# Side-chain changes in a minibinder against beta-hydroxyacyl-ACP dehydratase

The target, a bacterial beta-hydroxyacyl-ACP dehydratase: MKVSNELVLKFLPHRDPFLFVDTVQDVIAPRELATGELLPLKELVGTKVIANFHMREDHPIFAGHFPGNPIFPGVAQVEMMAQASSFIYVHAYENPYIQNMDVALVSISNAKFRKPVFPGMDLVIETECAKVRGPMVESHCRLLHDGQLVSECTVMASVKM

The starting design, a 63-residue minibinder: SIQERIARELLRLLKLIVKAIEKEGDPDNSLWAPDGKLYSAKDFKAYVKRYAKKHGLEEEYNQ

Co-folded model of the target and the binder:
């Protein structure tokens, strides 16, 4: 399932400069779904998200990080991955775009930053839902540039409609 | 300002990573800090305290 930039803005409450998802290329359910079939929340385990973000050269985060050496902060990469992970809920609700989801990053584990992220990079965010416990979603996340792993982490996010 | 808002948000996220380090007890993980340098997990906690001081956010750090 593809999510356009217009629909991302209806789904996520985040806005520039703290919105780190441009579009979602696909949200892949853990099994084939019948037309109109919705997944119970516990069956979201195994759902994968593939999202895109262009790291624009004039992003205001670079002015303070760092003058003369612009690097996209690792913790902002984790926030980006958490935002992308919330899109598993498009398979759980009939009208997922009717209002913003209440999305909050609760915890981070196993965070590894392997390569710096520079202005102008086109980033691919890949997440896989590992656990669902009430409104809490745990996801394994990877950030890629040109098919190479840039960073990875496990995030727990609270996602509610 | 926009830069103050960014610094507060980044501090909040940095504190979540410090909590993860403390919970996991994994001092050998290396982390790219917002300054572009690679820190050991042991030194990352000290970095977050310096970040808060640099941006005038010590009160928020201690909460």
């Amino acid at each position: 399932m593809k999510v356009s930039n217009e629909l991302v803005l209806k789904f996520l409450p985040h806005r520039d400069p703290f919105l780190f998802v441009d579009t979602v290329q696909d949200v892949i359910a853990p099994r084939e779904l019948a037309t109109g079939e919705l997944l119970p929340l516990k069956e979201l385990v195994g759902t994968k998200v593939i999202a895109n973000f262009h790291m624009r050269e004039d992003h205001p985060i670079f002015a303070g990080h760092f003058p003369g050496n612009p690097i996209f902060p690792g913790v902002a990469q984790v926030e980006m991955m958490a935002q992308a992970s919330s899109f598993i809920y498009v398979h759980a609700y009939e009208n997922p775009y009717i209002q913003n989801m209440d999305v909050a990053l609760v915890s981070i584990s196993n965070a590894k930053f392997r390569k710096p992220v520079f202005p102008g990079m086109d980033l691919v965010i890949e997440t896989e839902c590992a656990k669902v416990r009430g409104p809490m979603v745990e996801s394994h996340c990877r950030l890629l540039h040109d098919g190479q792993l840039v960073s990875e982490c496990t995030v727990m996010a609270s996602v509610k409609m | 300002s926009i830069q103050e808002r960014i610094a507060r948000e980044l501090l909040r996220l940095l504190k979540l990573i410090v909590k993860a380090i403390e919970k996991e007890g994994d001092p050998d993980n290396s982390l790219w800090a917002p300054d572009g340098k690679l820190y050991s997990a042991k030194d990352f906690k000290a970095y977050v305290k310096r970040y808060a001081k640099k941006h005038g956010l010590e009160e928020e750090y201690n909460q």

The site on the target combines helical residues (Pro60, Ile61, Gly74, Val75, Glu79), strand residues (Leu105, Ile108) and loops that include Pro17, Phe18, Ile71 and the stretch from Asn110 to Pro116. The binder meets it mainly with its first helix and first strand.

All structures and outcomes here are computed predictions, so real binding may differ. Each trial is compared with the baseline, the best design so far.

## Trial 1: L14P

Binder Leu14, in the first helix, rests against target Val75. Is L14P an upgrade?

No, it is a predicted downgrade, and Leu14 stays. The model finds no reliable placement for this variant. Proline lacks the backbone NH that a helix uses for hydrogen bonding, so it may distort this segment as well as remove leucine's packing.

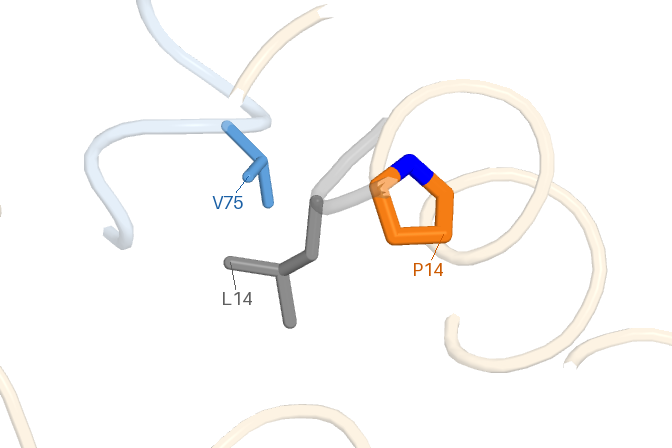
L14P beside target Val75, with the old side chain in gray, the new one in orange and the target in blue. Only one of the repeated predictions is pictured each time, with dashes for its possible hydrogen bonds; the text goes by what most predictions agree on, which may be fewer bonds.

## Trial 2: I17L

Binder Ile17, a helical turn further on, also touches target Val75. Would I17L leave binding unaffected?

No, predicted binding rises sharply, and this becomes the baseline. Leu17 keeps Val75 and also reaches target Ile108 and Phe113. Leucine branches farther from the backbone than isoleucine, which probably places its bulk deeper in this hydrophobic patch.

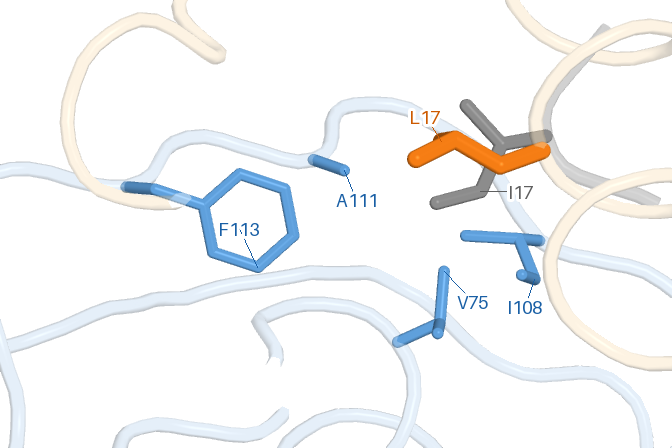
I17L with target Val75, Ile108, Ala111 and Phe113.

## Trial 3: I2V

Binder Ile2, at the start of the helix, lies against target Pro17 and Pro60. Is I2V a gain, a loss or a wash?

A wash in the model, so Ile2 stays. The shorter valine keeps only Pro60, suggesting that the Pro17 contact adds little.

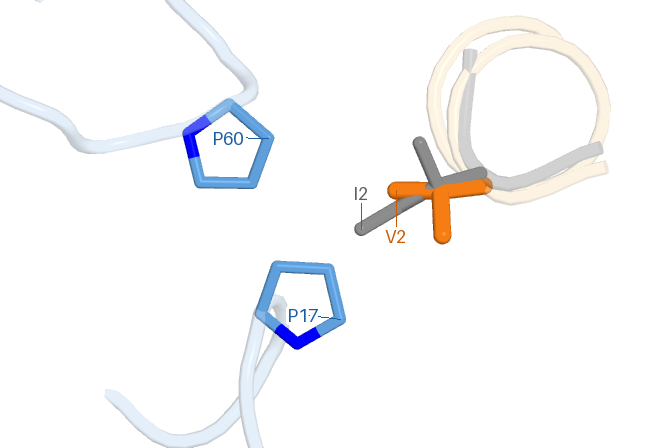
I2V with target Pro17 and Pro60.

## Trial 4: R5M

Binder Arg5, in the first helix, leans on target Phe18. How does R5M alter the interaction?

The predicted interaction is essentially unaltered, and Arg5 stays. Methionine touches target Pro17 instead. Elsewhere, binder Asp26, Asn29 and Trp32 gain contacts while Leu10 and Pro34 lose some, and these shifts may cancel.

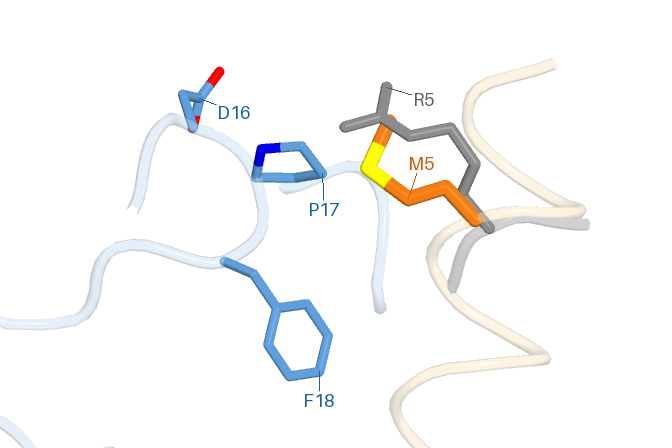
R5M with target Asp16, Pro17 and Phe18.

## Trial 5: I2L

Binder Ile2 still touches target Pro17 and Pro60. Is I2L beneficial, detrimental or neutral?

Neutral by prediction, so the baseline stands. Leucine touches the same prolines. Together with the valine result, this suggests that the helix tip tolerates several aliphatic shapes.

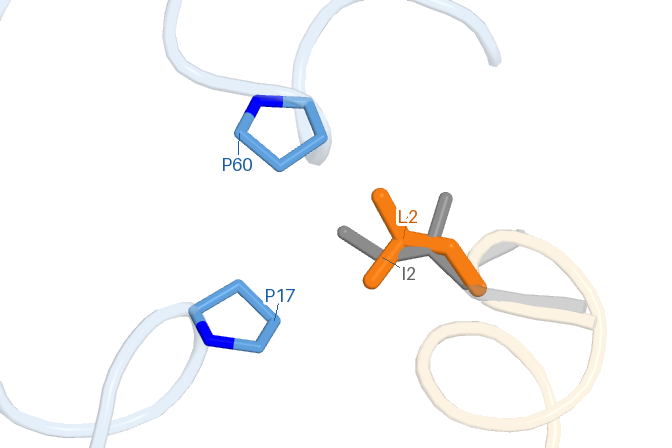
I2L with target Pro17 and Pro60.

## Trial 6: D28W

Binder Asp28, in a loop, only grazes target Lys112. Does the D28W variant hold the target more tightly?

Seemingly not; its modelled grip loosens, and Asp28 stays. Tryptophan finds no lasting partner on the target. Trading a negative charge near lysine for a large unpartnered ring may be the cost.

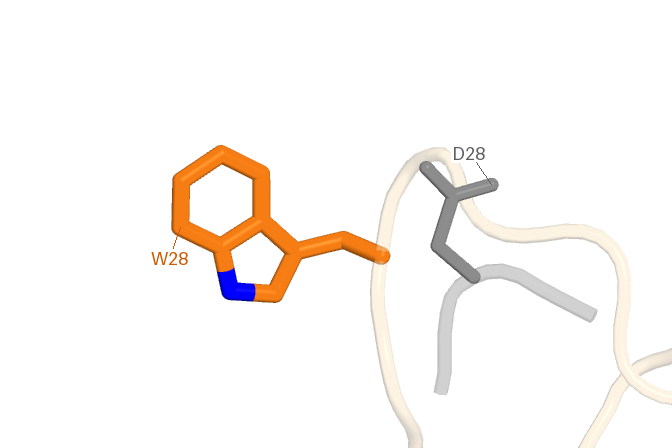
D28W, with the old binder laid onto the new pose and no target residue near enough to draw.

## Trial 7: Q3W

Binder Gln3, early in the helix, hydrogen-bonds to the backbone of target Pro60. Is Q3W an upgrade?

No, it is a large predicted downgrade, so Gln3 stays. Tryptophan lies against target Ala63 and Gly64, but the hydrogen bond is gone. The added surface apparently cannot replace a well-placed polar link.

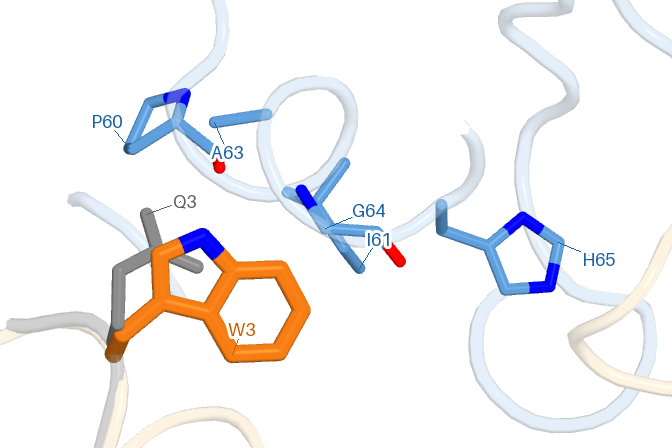
Q3W with target Pro60, Ala63 and Gly64.

## Trial 8: L31V

Binder Leu31, in the first strand, contacts target Phe113, Arg114 and Lys115. Is it true that L31V leaves binding unaffected?

No, computed binding rises greatly, and Val31 joins the baseline. Valine touches only Phe113, but binder Asp26 gains a salt bridge to target Lys112, Asn29 bonds to the backbone of target Ala111, and Trp32 reaches target Ile71. Some helix contacts are lost.

Valine favors strands and may seat this one better. The same new contacts appear with R5M without benefit, so they alone do not explain the gain.

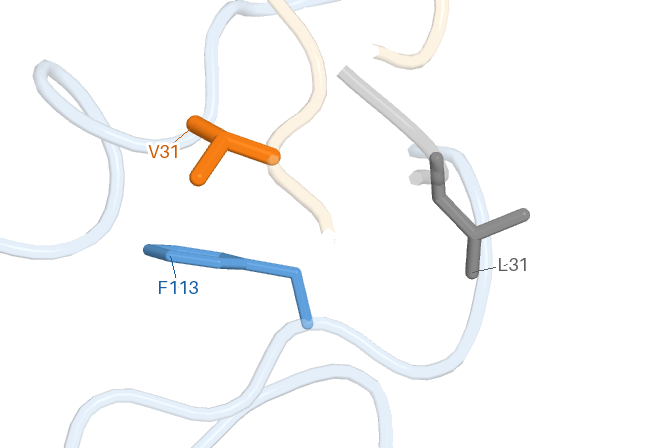
L31V beside target Phe113, with the old binder laid onto the new pose.

## Trial 9: W32L

Binder Trp32, next along the strand, touches target Ile71 and Pro116 and shares a backbone hydrogen bond with target Gly74. Is W32L a gain, a loss or a wash?

A heavy predicted loss, and Trp32 stays. Leucine keeps the backbone bond and touches target Phe113, but gives up Ile71 and Pro116. It is probably too small to span both loops as the indole ring does.

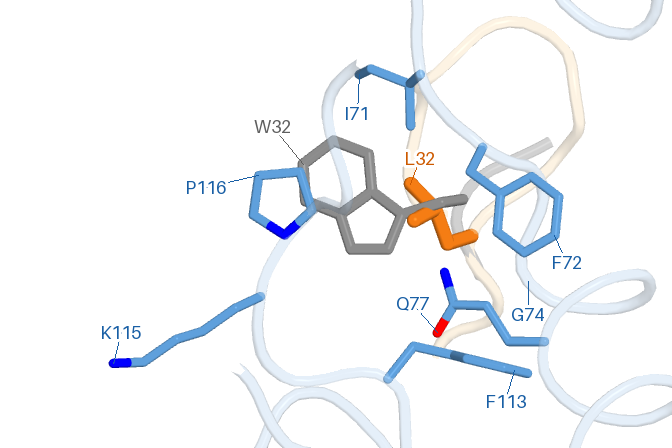
W32L with target Ile71, Gly74, Phe113 and Pro116.

## Trial 10: E9Y

Binder Glu9, in the first helix, sits against target Phe18. What does E9Y do to the interaction?

It leaves the modelled interaction much the same, so Glu9 stays. Tyrosine keeps Phe18 and adds packing and a hydrogen bond with target Glu79. That bond may only repay the cost of displacing water.

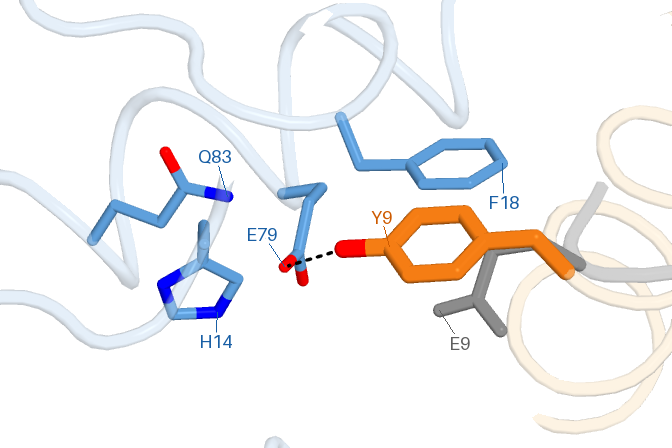
E9Y with target His14, Phe18, Glu79 and Gln83.

## Trial 11: L13P

Binder Leu13, in mid-helix, contacts target Val75 and Glu79. Which label fits L13P: beneficial, detrimental or neutral?

Neutral, the model predicts, and Leu13 stays. Proline touches target Leu105, while binder Leu10 shifts from target Ile61 to Val75. Proline usually strains a helix, and the contacts do not clearly explain why it is tolerated here.

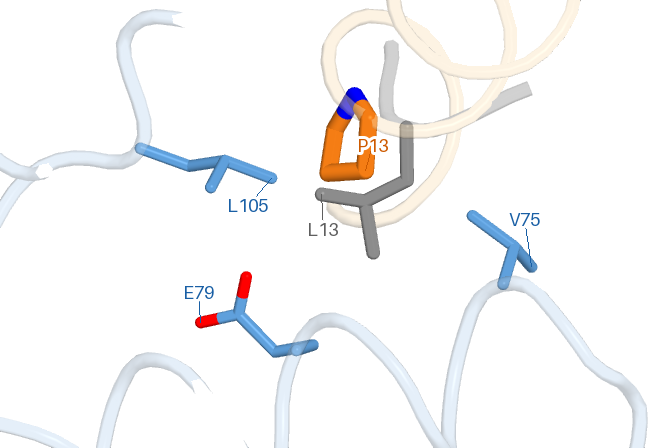
L13P with target Val75, Glu79 and Leu105.

## Trial 12: L14V

Binder Leu14 meets target Val75 from the helix. Does the L14V variant hold on more tightly?

Seemingly not; its predicted grip loosens greatly, and Leu14 stays. Valine still touches Val75, so no lost partner explains the drop. Like proline, it is shorter than leucine and less suited to a helix, and either trait could matter.

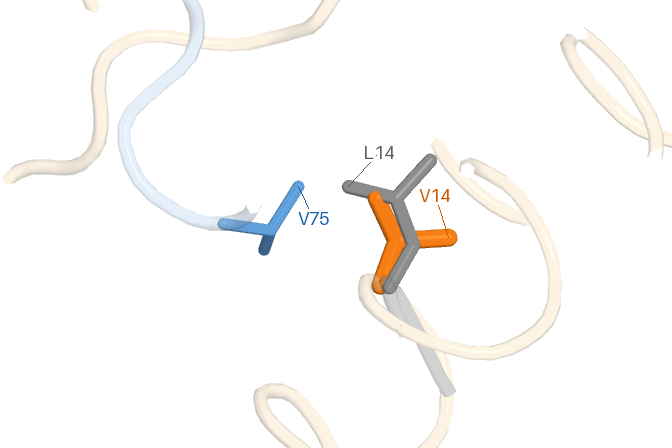
L14V beside target Val75.

## Trial 13: L17V

Binder Leu17 reaches from the helix to target Val75, Ile108 and Phe113. Is L17V an upgrade?

No, it is a steep computed downgrade, so Leu17 stays. Valine touches only Val75, just as isoleucine does at this position. Both branch next to the backbone, supporting the inference that leucine's shape is what reaches the rest of the patch.

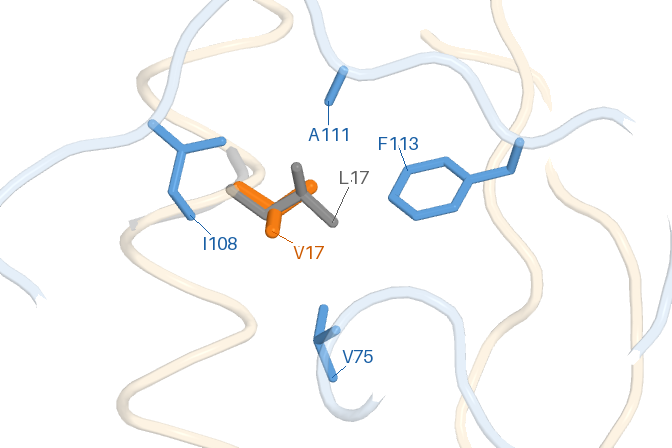
L17V with target Val75, Ile108, Ala111 and Phe113.

## Trial 14: W32S

Binder Trp32 spans target Ile71 and Pro116, with its strand backbone bonded to target Gly74. Would W32S leave binding unaffected?

No, expected binding drops sharply, and Trp32 stays. Serine touches only target Phe113, and the backbone bond is lost too. As with leucine, a smaller side chain seems unable to replace the broad ring.

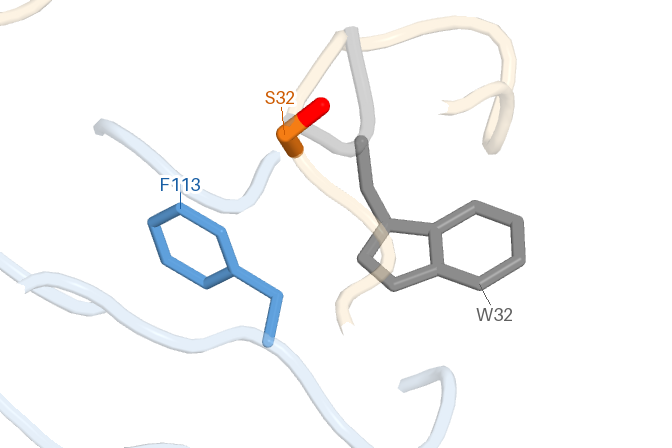
W32S beside target Phe113.

## Trial 15: I21F

Binder Ile21, late in the first helix, has no consistent contact with the target. Is I21F a gain, a loss or a wash?

A predicted gain, and Phe21 enters the baseline. The ring only brushes target Ala111 and Phe113. Nearby, binder Val31 gains target Gly74, Trp32 gains Phe113, and Asn29 moves its hydrogen bond from the Ala111 backbone to target Lys112. The benefit may be indirect, with the larger side chain settling the binder's strand against the target.

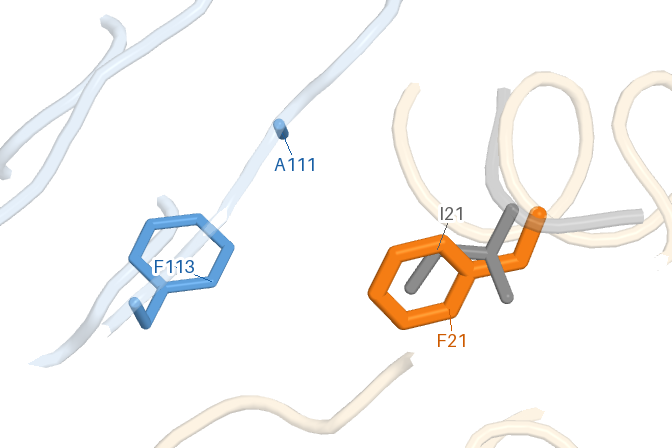
I21F with target Ala111 and Phe113.

## Trial 16: G36S

Binder Gly36, in the second strand, lightly skims target His65, Asn69 and Ile71. How does G36S alter the interaction?

Hardly at all in the prediction, so Gly36 stays. Serine lies against target Pro70 and Ile71 and hydrogen-bonds to the Ile71 backbone. Losing glycine's backbone freedom may offset these additions.

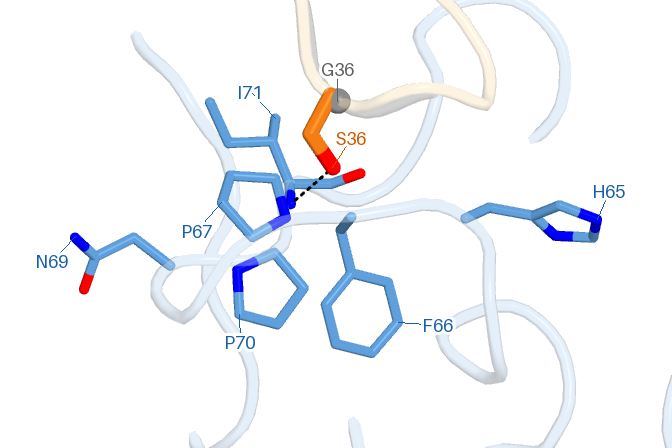
G36S with target His65, Asn69, Pro70 and Ile71.

## Trial 17: L10K

Binder Leu10, in the first helix, rests on target Ile61. Is L10K beneficial, detrimental or neutral?

Detrimental in the model, and Leu10 stays. Lysine still touches Ile61 and adds a hydrogen bond to its backbone. Placing a charge in largely hydrophobic surroundings probably costs more than that bond returns.

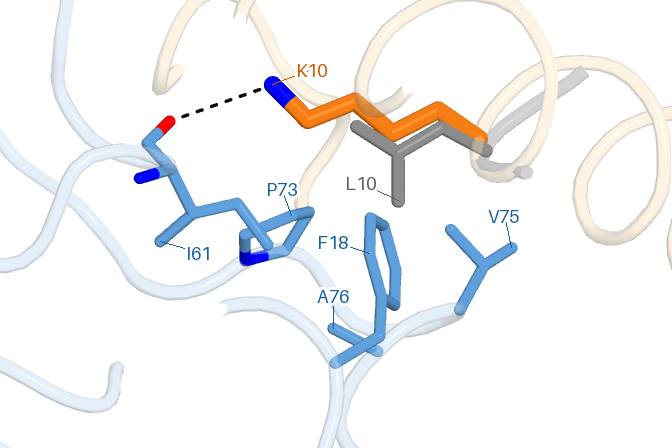
L10K with target Phe18, Ile61, Pro73, Val75 and Ala76.

## The design with I17L, L31V and I21F

The best design overall carries these three changes and is predicted to be far better than the start, with a confidently modelled interface.

Its sequence: SIQERIARELLRLLKLLVKAFEKEGDPDNSVWAPDGKLYSAKDFKAYVKRYAKKHGLEEEYNQ

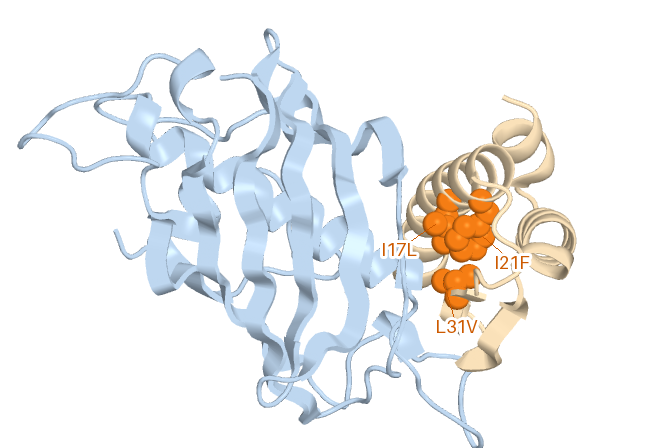
The whole final complex, with the target in pale blue, the binder in pale orange and the side chains that differ from the start as orange spheres.

## What this target wants from a binder

The predictions favor a helix that presents leucines to the target's hydrophobic surface: binder Leu10 on target Ile61, Leu14 on Val75, and Leu17 across Val75, Ile108 and Phe113. Toward the ends of that helix, they favor Gln3 for its bond to the target's Pro60 backbone, and phenylalanine over isoleucine at position 21.

On the binder's strand, they favor a compact valine at 31 against target Phe113 and a broad tryptophan at 32 reaching from target Ile71 to Pro116. Binder positions 2, 5, 9, 13 and 36 tolerate the changes tried, with no clear benefit even when a hydrogen bond is added.

The predictions disfavor proline or valine at binder position 14, beta-branched residues at 17, smaller side chains at 32, lysine at 10, and tryptophan at 3 or 28.